Q: What is the starting design, and how does it sit?

A: It is an antibody Fv against FAD synthase from Korarchaeum cryptofilum. All structures and binding effects here are computed predictions, not laboratory measurements.

Q: These are the sequences.

Target: MLEMGRRVMVAGTFDIIHEGHIKMLWSAKSLAGDDGELVVVVARDENVRKYKKREPILEESIRAYIVKNLKPVDRVVLGERDPIESVLKLRPDVIALGYDQWADENWLREELLKRGLNVEIVRLPRFGDSSSSSIVRRVIKLFCSSE

Starting design: VH: QVQLQESGPGLVAPSQSLSITCTVSGFSRTSYGSNWVRQPPGKGLEWLGMIIGGGFTVYNSALKSRLSISKDNSKSQVFLKMNSLHTDDTARYYCARAKLFIIIYWGQGTTVTVSS VL: DIVLTQSPASLSASVGETVTITCRASGNIYNNLAWYQQKQGKSPQLLVYYANKLTDGVPSRFSGSGSGTQYSLKINSLQPDDFGSYYCQHRYEGFTFGGGTKLEIK

Co-folded model of the target and the binder:
């Protein structure tokens, strides 16, 4: 048996952590194998503003610190301004995508191949009904008298 | 070659518990998730649950209160337990393995009949 | 929870015909849809994953399509070996199957 450990990459904002994030991170870690590693790329505040059109609730240094201390996570890096550069710098064996993060897997694979990187792309199932937005709505309801 | 073998009780009385063991061979221990699916006679497939990375479980919400899935990696075994059986739980029970979260490998299944 | 509705529930067709089976989701499933074939007395087998990706070894006369809430499995030039049951599946809160479509020879 000569199966080598794998580097698995997950990218995201990881703002308000909930049960779904934890299940997703354990699932991504399982793709790495016993000798492999899970590397989480935490989006910079600039990229959150650019791609999600809103401020993150927690700044990037805090989000990275929290993620670094989650049990399935072996390493955390802050993302590059261009997400493709994060992949090229990290050179993962597997990119694990969230349930709704990516609709154009073929484009990503082709783009990486043009740059000499052959990566296995995996879309993860959805875990739980929790979301950062539902948590925020609940907070507003509990602490704001008008809604 | 990937092989999955279910081992179960065959006949069980209502209100008692069902236990099924899935023994897995031919897999790397790192790339595969374990799932349970059942099929009542003449009916469709019903996913029961899975065990994901780190030992966390996800269950069919309609059956969650009666189900328990666990594993023993040293023996390459996955276990299904279902409590409070009804006659409606009569079905063929499959263990199935997902590669990269896509269910690809299926056992032959084991039939469980819930009857007095 | 997201519900999958397959149609038709059963379908009769002749060898050489082209058939389409549909799967409608009660909410957006972002192409997280698979198709399985189950021949009588056998375990299910994966045909299509991520809505439109064909599993290795599956004949090219099978194809999956769709997005959002509407998905289809198309089988061109039916062969005798294609008769059986077909199930769609999504990966929201685990792995939920549609009700199935039985494809019978006419």
């Amino acid at each position: 048996m000569l199966e080598m450990g794998r580097r698995v990459m997950v990218a995201g904002t990881f703002d308000i952590i909930h049960e779904g994030h934890i299940k997703m991170l354990w699932s991504a870690k399982s793709l790495a194998g016993d000798d492999g590693e899970l590397v989480v790329v935490v989006a910079r505040d600039e990229n959150v503003r650019k791609y999600k059109k809103r401020e993150p609730i927690l700044e990037e240094s805090i989000r990275a610190y929290i993620v670094k201390n989650l049990k399935p996570v072996d390493r955390v890096v802050l993302g590059e301004r261009d997400p493709i550069e994060s992949v090229l710098k990290l050179r993962p064996d597997v990119i694990a995508l969230g349930y709704d993060q990516w609709a154009d897997e073929n484009w990503l694979r082709e783009e990486l191949l043009k740059r000499g990187l052959n990566v296995e792309i995996v879309r993860l199932p959805r875990f739980g009904d929790s979301s950062s937005s539902s948590i925020v709505r609940r907070v507003i309801k509990l602490f704001c008298s008008s809604e | 070659q990937v092989q999955l073998q279910e081992s179960g009780p065959g006949l069980v009385a209502p209100s008692q518990s069902l236990s099924i063991t899935c023994t897995v061979s031919g897999f790397s221990r790192t790339s595969y998730g374990s799932n349970w699916v059942r099929q009542p006679p003449g009916k469709g497939l019903e996913w029961l649950g899975m065990i994901i990375g780190g030992g966390f479980t996800v269950y069919n919400s309609a059956l969650k209160s009666r189900l328990s899935i666990s594993k023993d990696n040293s023996k390459s075994q996955v276990f299904l337990k279902m409590n409070s059986l009804h006659t409606d739980d009569t079905a063929r029970y499959y263990c199935a393995r997902a590669k990269l979260f896509i269910i690809i490998y299926w056992g032959q299944g084991t039939t469980v009949t819930v009857s007095s | 929870d997201i519900v999958l509705t397959q149609s038709p529930a059963s379908l009769s067709a002749s060898v050489g015909e082209t058939v389409t089976i549909t799967c409608r989701a009660s909410g957006n499933i972002y192409n997280n849809l698979a198709w399985y074939q189950q021949k009588q007395g056998k375990s299910p087998q994966l045909l299509v994953y991520y809505a439109n990706k064909l599993t290795d070894g599956v004949p090219s006369r099978f194809s999956g399509s769709g997005s959002g809430t509407q998905y289809s499995l198309k089988i061109n030039s039916l062969q005798p070996d294609d008769f059986g049951s077909y199930y769609c599946q999504h990966r929201y809160e685990g792995f939920t199957f549609g009700g199935g479509t039985k494809l019978e020879i006419k």

Which parts meet?

A: Numbering is sequential along each chain, and residues without a VH or VL label are the target's. VH CDR-H2 covers Trp26 and Phe127, while CDR-H3 lies between the helix carrying Leu31 and the strand carrying Val122. VL meets Tyr99 and the stretch from Arg123 to Asp129. This design is the initial template, which any better mutant succeeds.

Q: VH Arg29, in CDR-H1, has no steady target contact. Does R29P improve binding?

A: No, predicted binding is far worse, and no reliable pose emerges. Lost contacts cannot explain this; proline may distort the loop.

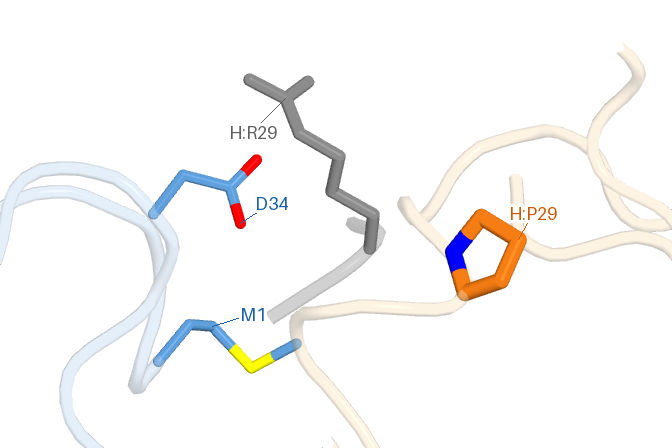
VH R29P near Met1 and Asp34, with the old side chain gray, the new one orange and target residues blue. Only one of the repeated predictions is pictured each time, with dashes for its possible hydrogen bonds; only those that persist from model to model count as bonds in the text.

Q: VH Gly53 grazes Trp26 and Ser30, VH Phe101 rests on Ser27, Leu31, Leu124 and Pro125, and VL Tyr50 packs against Arg123 and hydrogen-bonds to its backbone. Does the mutant with VH G53F, VH F101V and VL Y50I bind more tightly?

A: No, much less tightly in the prediction, with no dependable pose. Crowding or lost aromatic packing could be responsible.

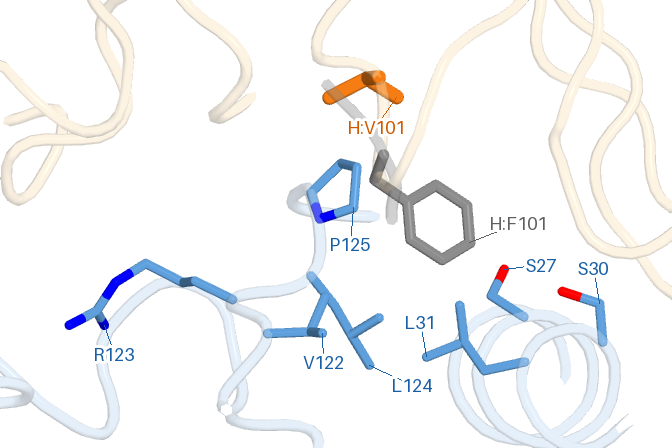
VH F101V on the template's pose, beside Ser27, Leu31 and Pro125.

Q: VL Asn32 hydrogen-bonds to the Tyr99 backbone, VL Lys53 to Asn106, and VL Glu93 to the backbone of Arg126, Gly128 and Asp129. What happens with VL N32M, K53V and E93I?

A: Binding likely drops sharply, and the pose is uncertain. These hydrophobic side chains cannot hydrogen-bond, though no single replacement can be blamed.

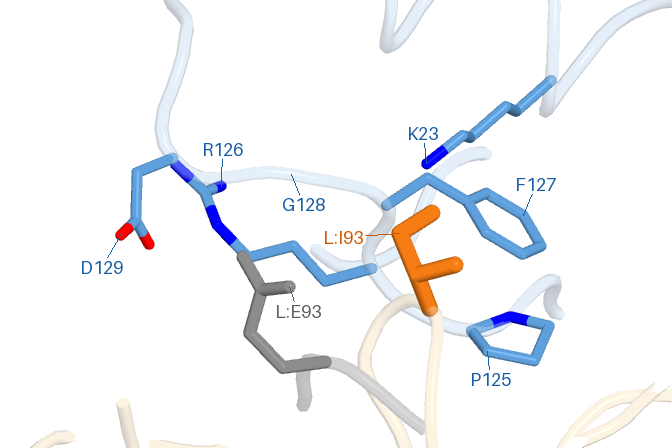
VL E93I on the template's pose, beside Arg126, Gly128 and Asp129.

Q: VH Ile52 touches Phe127. Does combining VH I52N with VH F101L and VL N32L, at the Leu31 and Tyr99 contacts, give a tighter hold?

A: Seemingly not; the predicted grip loosens greatly, without a trustworthy pose. The replacements' effects cannot be separated.

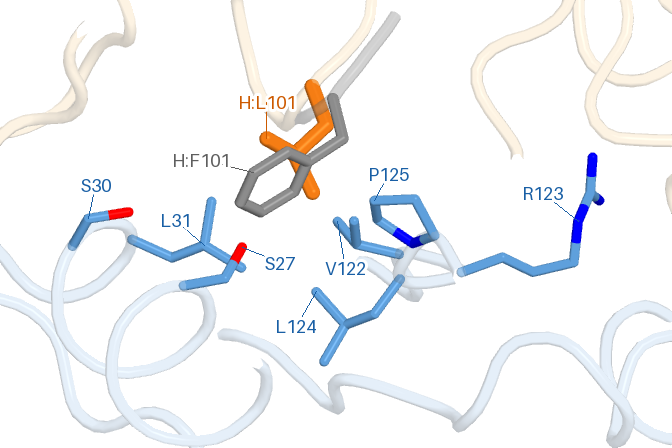
VH F101L beside Ser27, Leu31 and Pro125.

Q: VH Ser28 has no steady contact, VH Gly53 skims the helix, and VL Gly94 skims Arg126. Do VH S28Q, VH G53R and VL G94R bring stronger binding?

A: No, modelled binding weakens. VH Arg53 packs along the helix and forms a salt bridge with Asp34, while the other new residues find no steady partner. Contacts with Glu120 and Arg123 are lost, perhaps outweighing that gain.

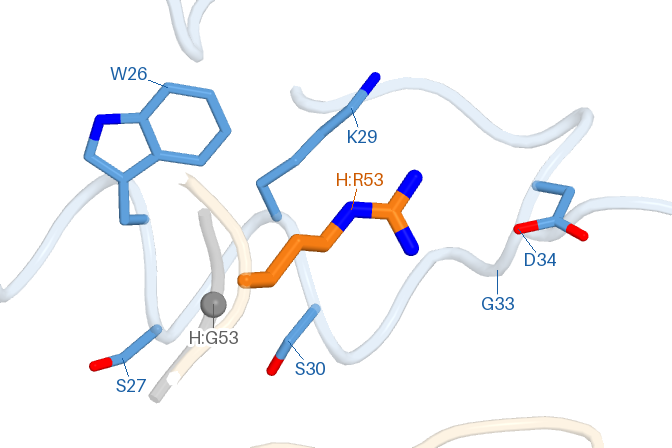
VH G53R beside Trp26, Lys29, Ser30 and Asp34.

Q: Characterise VH F101Y, where the ring lies against Leu31 and Pro125.

A: Unfavourable: predicted binding suffers. Tyrosine keeps the packing and hydrogen-bonds to the Ser27 backbone, but VL loses bonds to Asn106 and Arg126. Accommodating the hydroxyl may displace the Fv.

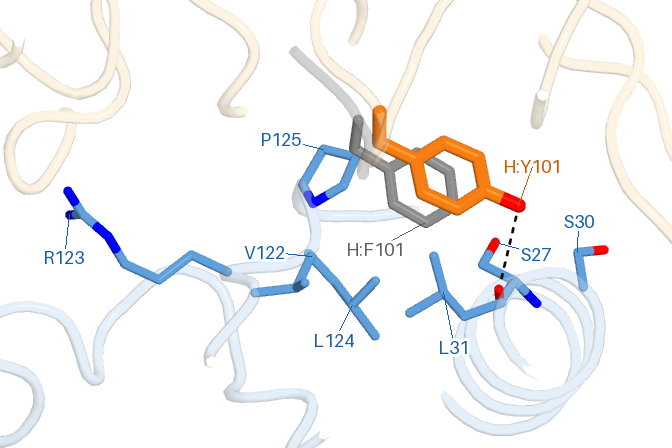
VH F101Y beside Ser27, Leu31 and Pro125.

Q: VL Tyr30 leans on Tyr99 and Asp100, and VL Asn32 on Tyr99 and Arg123. Do VL Y30R and N32Q, with VH S28D at a noncontacting position, improve binding?

A: No, the prediction is roughly neutral. VL Arg30 packs on Arg123 despite their like charges, and VL Gln32 only brushes it. New bonds elsewhere, to Asp34 and Arg126, may offset the lost Tyr99 contacts.

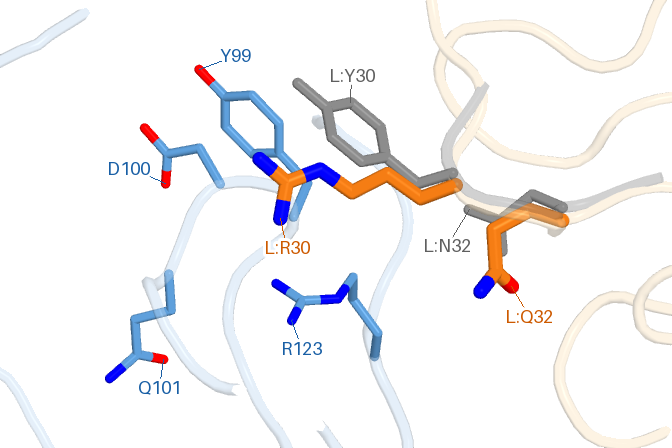
VL Y30R and N32Q near Tyr99 and Arg123, with the old binder laid onto the new pose.

Q: VH Ser31, in CDR-H1, has no steady partner. Does the S31E mutant bind more tightly?

A: No, it is expected to bind far less tightly. Glutamate hardly reaches Ser30 and Leu31, and VL loses contacts with Tyr99, Pro125 and Arg126. An unpaired charge near the helix may unsettle the fit.

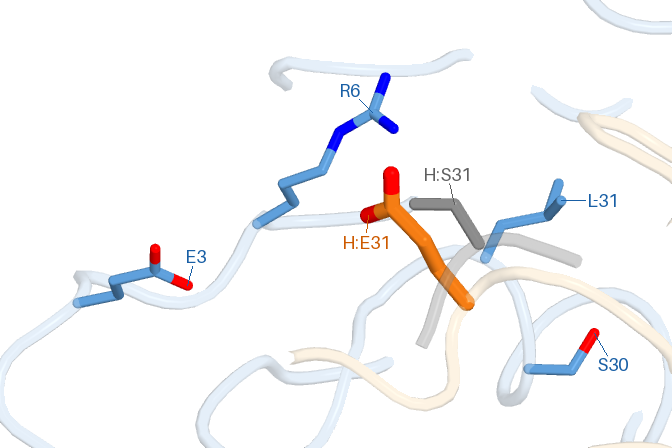
VH S31E near Arg6, Ser30 and Leu31.

Q: What happens with VL Y50I alone, at the CDR-L2 contact with Arg123?

A: Binding likely goes down. Isoleucine makes no lasting contact, and CDR-L1 loses interactions with Tyr99 and Asp100. The tyrosine may help seat VL in this template.

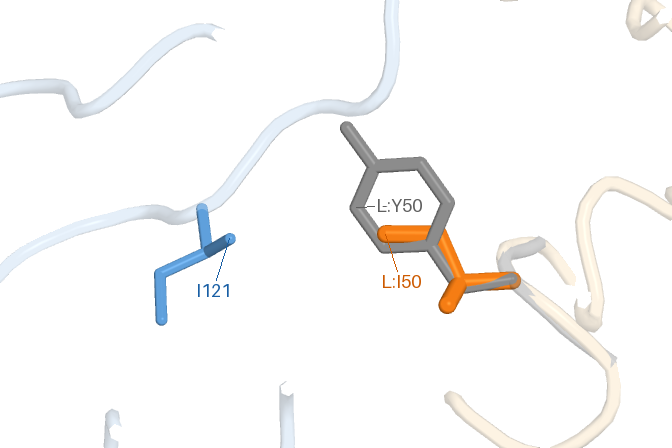
VL Y50I near Ile121, with the old binder laid onto the new pose.

Q: VL Tyr50 holds Arg123, VL Glu93 binds the loop near Asp129, and VL Gly94 grazes Arg126. Do VL Y50D, E93K and G94D tighten the hold?

A: Seemingly not; the modelled grip loosens. The pose shifts, neither aspartate finds a steady partner, and VL Lys93 lies against Arg126, where repulsion may contribute.

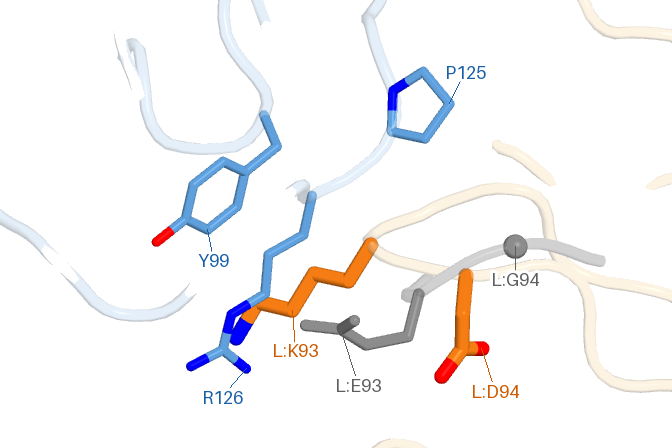
VL E93K and G94D near Tyr99 and Arg126, with the old binder laid onto the new pose.

Q: VH Leu100, in CDR-H3, packs against Glu120 and Val122. Does L100N bring stronger binding?

A: Yes, stronger binding is predicted. Asparagine keeps the Val122 contact and hydrogen-bonds to Glu120, so an amide probably suits this partly charged strand better. This mutant becomes the template.

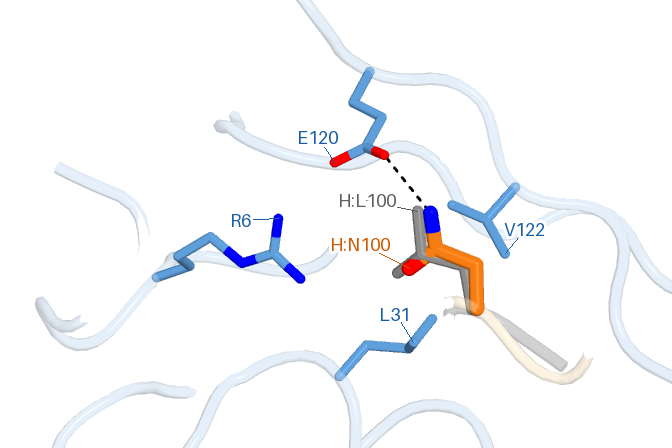
VH L100N beside Glu120 and Val122.

Q: VL Tyr30 rests on Tyr99 and Asp100, and its backbone now bonds to Arg123. Characterise Y30K.

A: Unfavourable: computed binding suffers. Lysine scarcely meets Tyr99 or Asp100, and VL Asn32 and VL Glu93 lose hydrogen bonds. The ring apparently supports this arrangement.

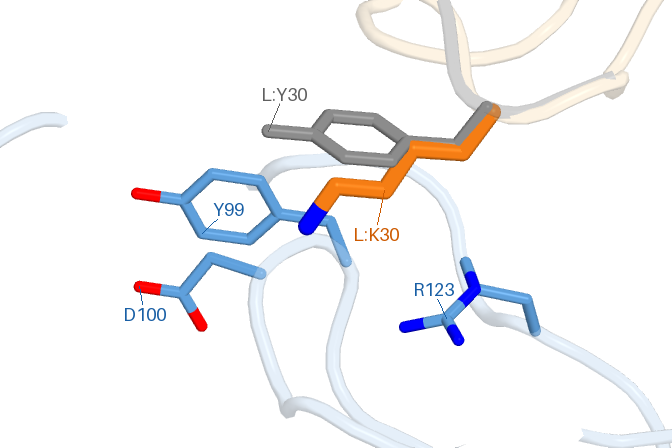
VL Y30K near Tyr99, Asp100 and Arg123, with the old binder laid onto the new pose.

Q: VL Glu93 bonds to the loop backbone, close to the like charge of Asp129. Does E93D improve binding?

A: No, it is predicted to be roughly neutral. The shorter aspartate only brushes Arg126 and Gly128, while VH Phe56 regains contact with Trp26. The lost bonds seem to offer little net benefit here. The template keeps glutamate.

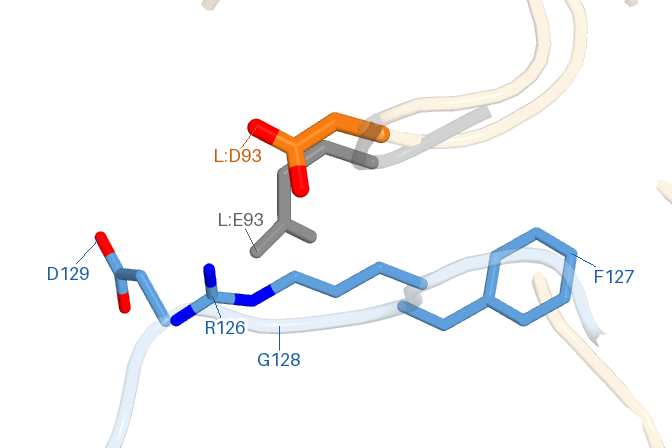
VL E93D beside Arg126, Gly128 and Asp129.

Q: VL Arg91, in CDR-L3, packs on Pro125 and bonds to the backbone of Arg123 and Arg126. Does the R91G mutant bind more tightly?

A: No, less tightly in the model. Glycine retains only a faint touch on Pro125, and CDR-L1 contacts with Tyr99 fall away. Arginine's reach probably anchors VL, despite the like charge of Arg123.

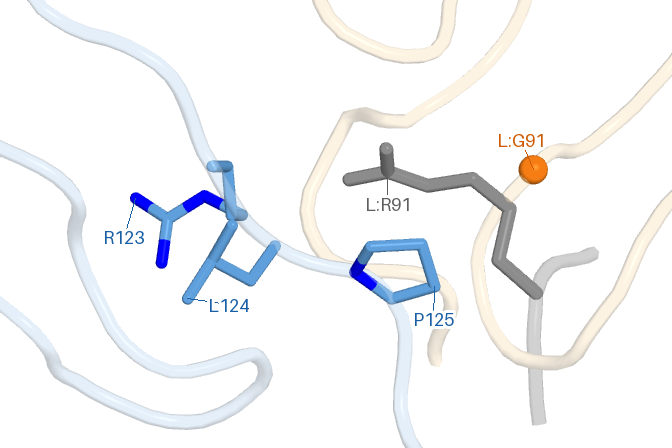
VL R91G beside Arg123, Leu124 and Pro125.

Q: VH Val58, in CDR-H2, touches Phe127. What happens with V58Q?

A: Binding likely stays put. Glutamine makes only glancing contact with Lys23 and Phe127, suggesting a tolerant position. Valine stays.

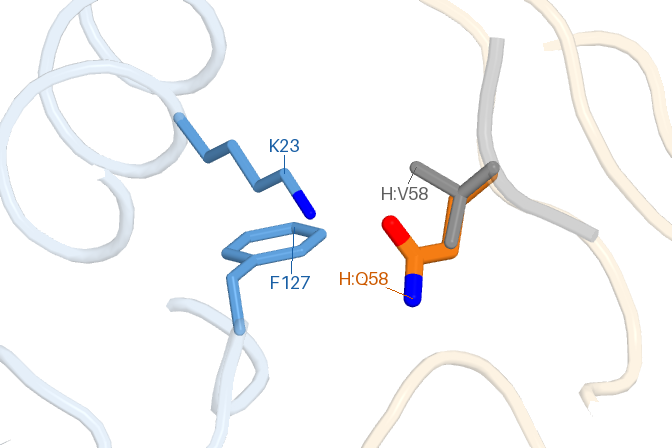
VH V58Q near Lys23 and Phe127.

Q: VL Tyr30, VL Asn32 and VL Tyr92 all touch Tyr99, and the last also bonds to Arg126. Does the mutant with VL Y30K, N32Q and Y92L hold on more tightly?

A: Seemingly yes, by the prediction. All the new residues pack on Arg123. VL Leu92 also touches Tyr99 and bonds backbone to backbone with Arg126, while VH Asn100 gains a bond to Arg6. Since Y30K alone is unfavourable, the gain probably reflects joint repacking. This becomes the template.

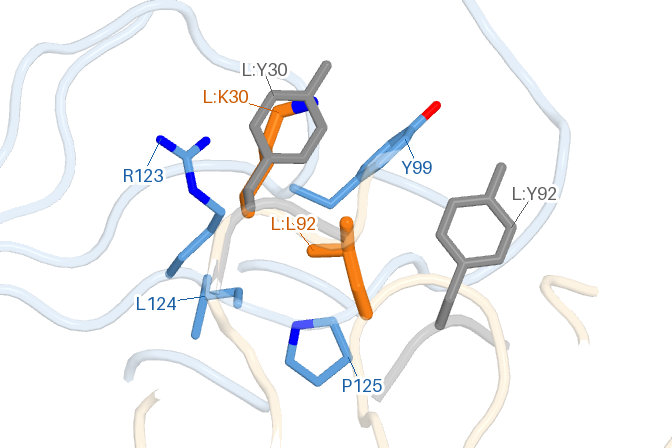
VL Y92L and Y30K near Tyr99 and Arg123, with the old binder laid onto the new pose.

Q: VL Glu93 now packs on Tyr99 and forms a salt bridge with Arg126. Does E93D bring stronger binding in this setting?

A: No, predicted binding weakens. Aspartate touches Arg126 but loses the salt bridge and Tyr99. Length seems to matter once glutamate has a charged partner.

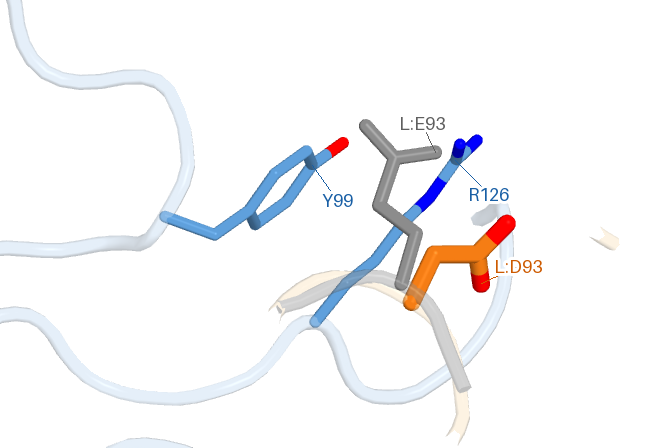
VL E93D beside Tyr99 and Arg126.

Q: Which design is best overall?

A: The one carrying VH L100N with VL Y30K, N32Q and Y92L. Its predicted binding is far better than the starting design's, and its interface is modelled with confidence.

Final design: VH: QVQLQESGPGLVAPSQSLSITCTVSGFSRTSYGSNWVRQPPGKGLEWLGMIIGGGFTVYNSALKSRLSISKDNSKSQVFLKMNSLHTDDTARYYCARAKNFIIIYWGQGTTVTVSS VL: DIVLTQSPASLSASVGETVTITCRASGNIKNQLAWYQQKQGKSPQLLVYYANKLTDGVPSRFSGSGSGTQYSLKINSLQPDDFGSYYCQHRLEGFTFGGGTKLEIK

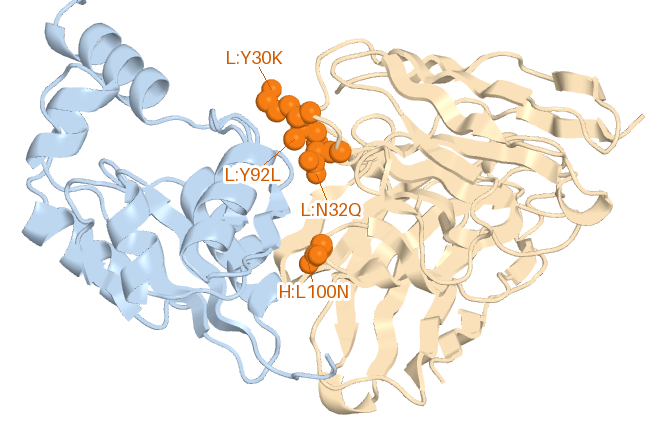
The whole final complex, with the target pale blue, the binder pale orange and side chains that differ from the start as orange spheres.

Q: What does this target want from a binder?

A: The predictions favor hydrophobic cover for Phe127 from VH Met50, VH Phe56 and VH Phe101, with the last also filling the space by Leu31 and Pro125. They favor a small amide at VH 100, bonding to Glu120 and Arg6. In VL, they favor Arg91 reaching the Arg123 backbone, the combination of Lys30, Gln32 and Leu92 packed around Arg123, and a glutamate at 93 long enough to pair with Arg126.

They disfavor proline at VH 29, glutamate at VH 31, tyrosine at VH 101, glycine at VL 91 and, at least in the starting design, isoleucine at VL 50. Replacements at VL 30 and VL 93 are best judged together with their neighbours.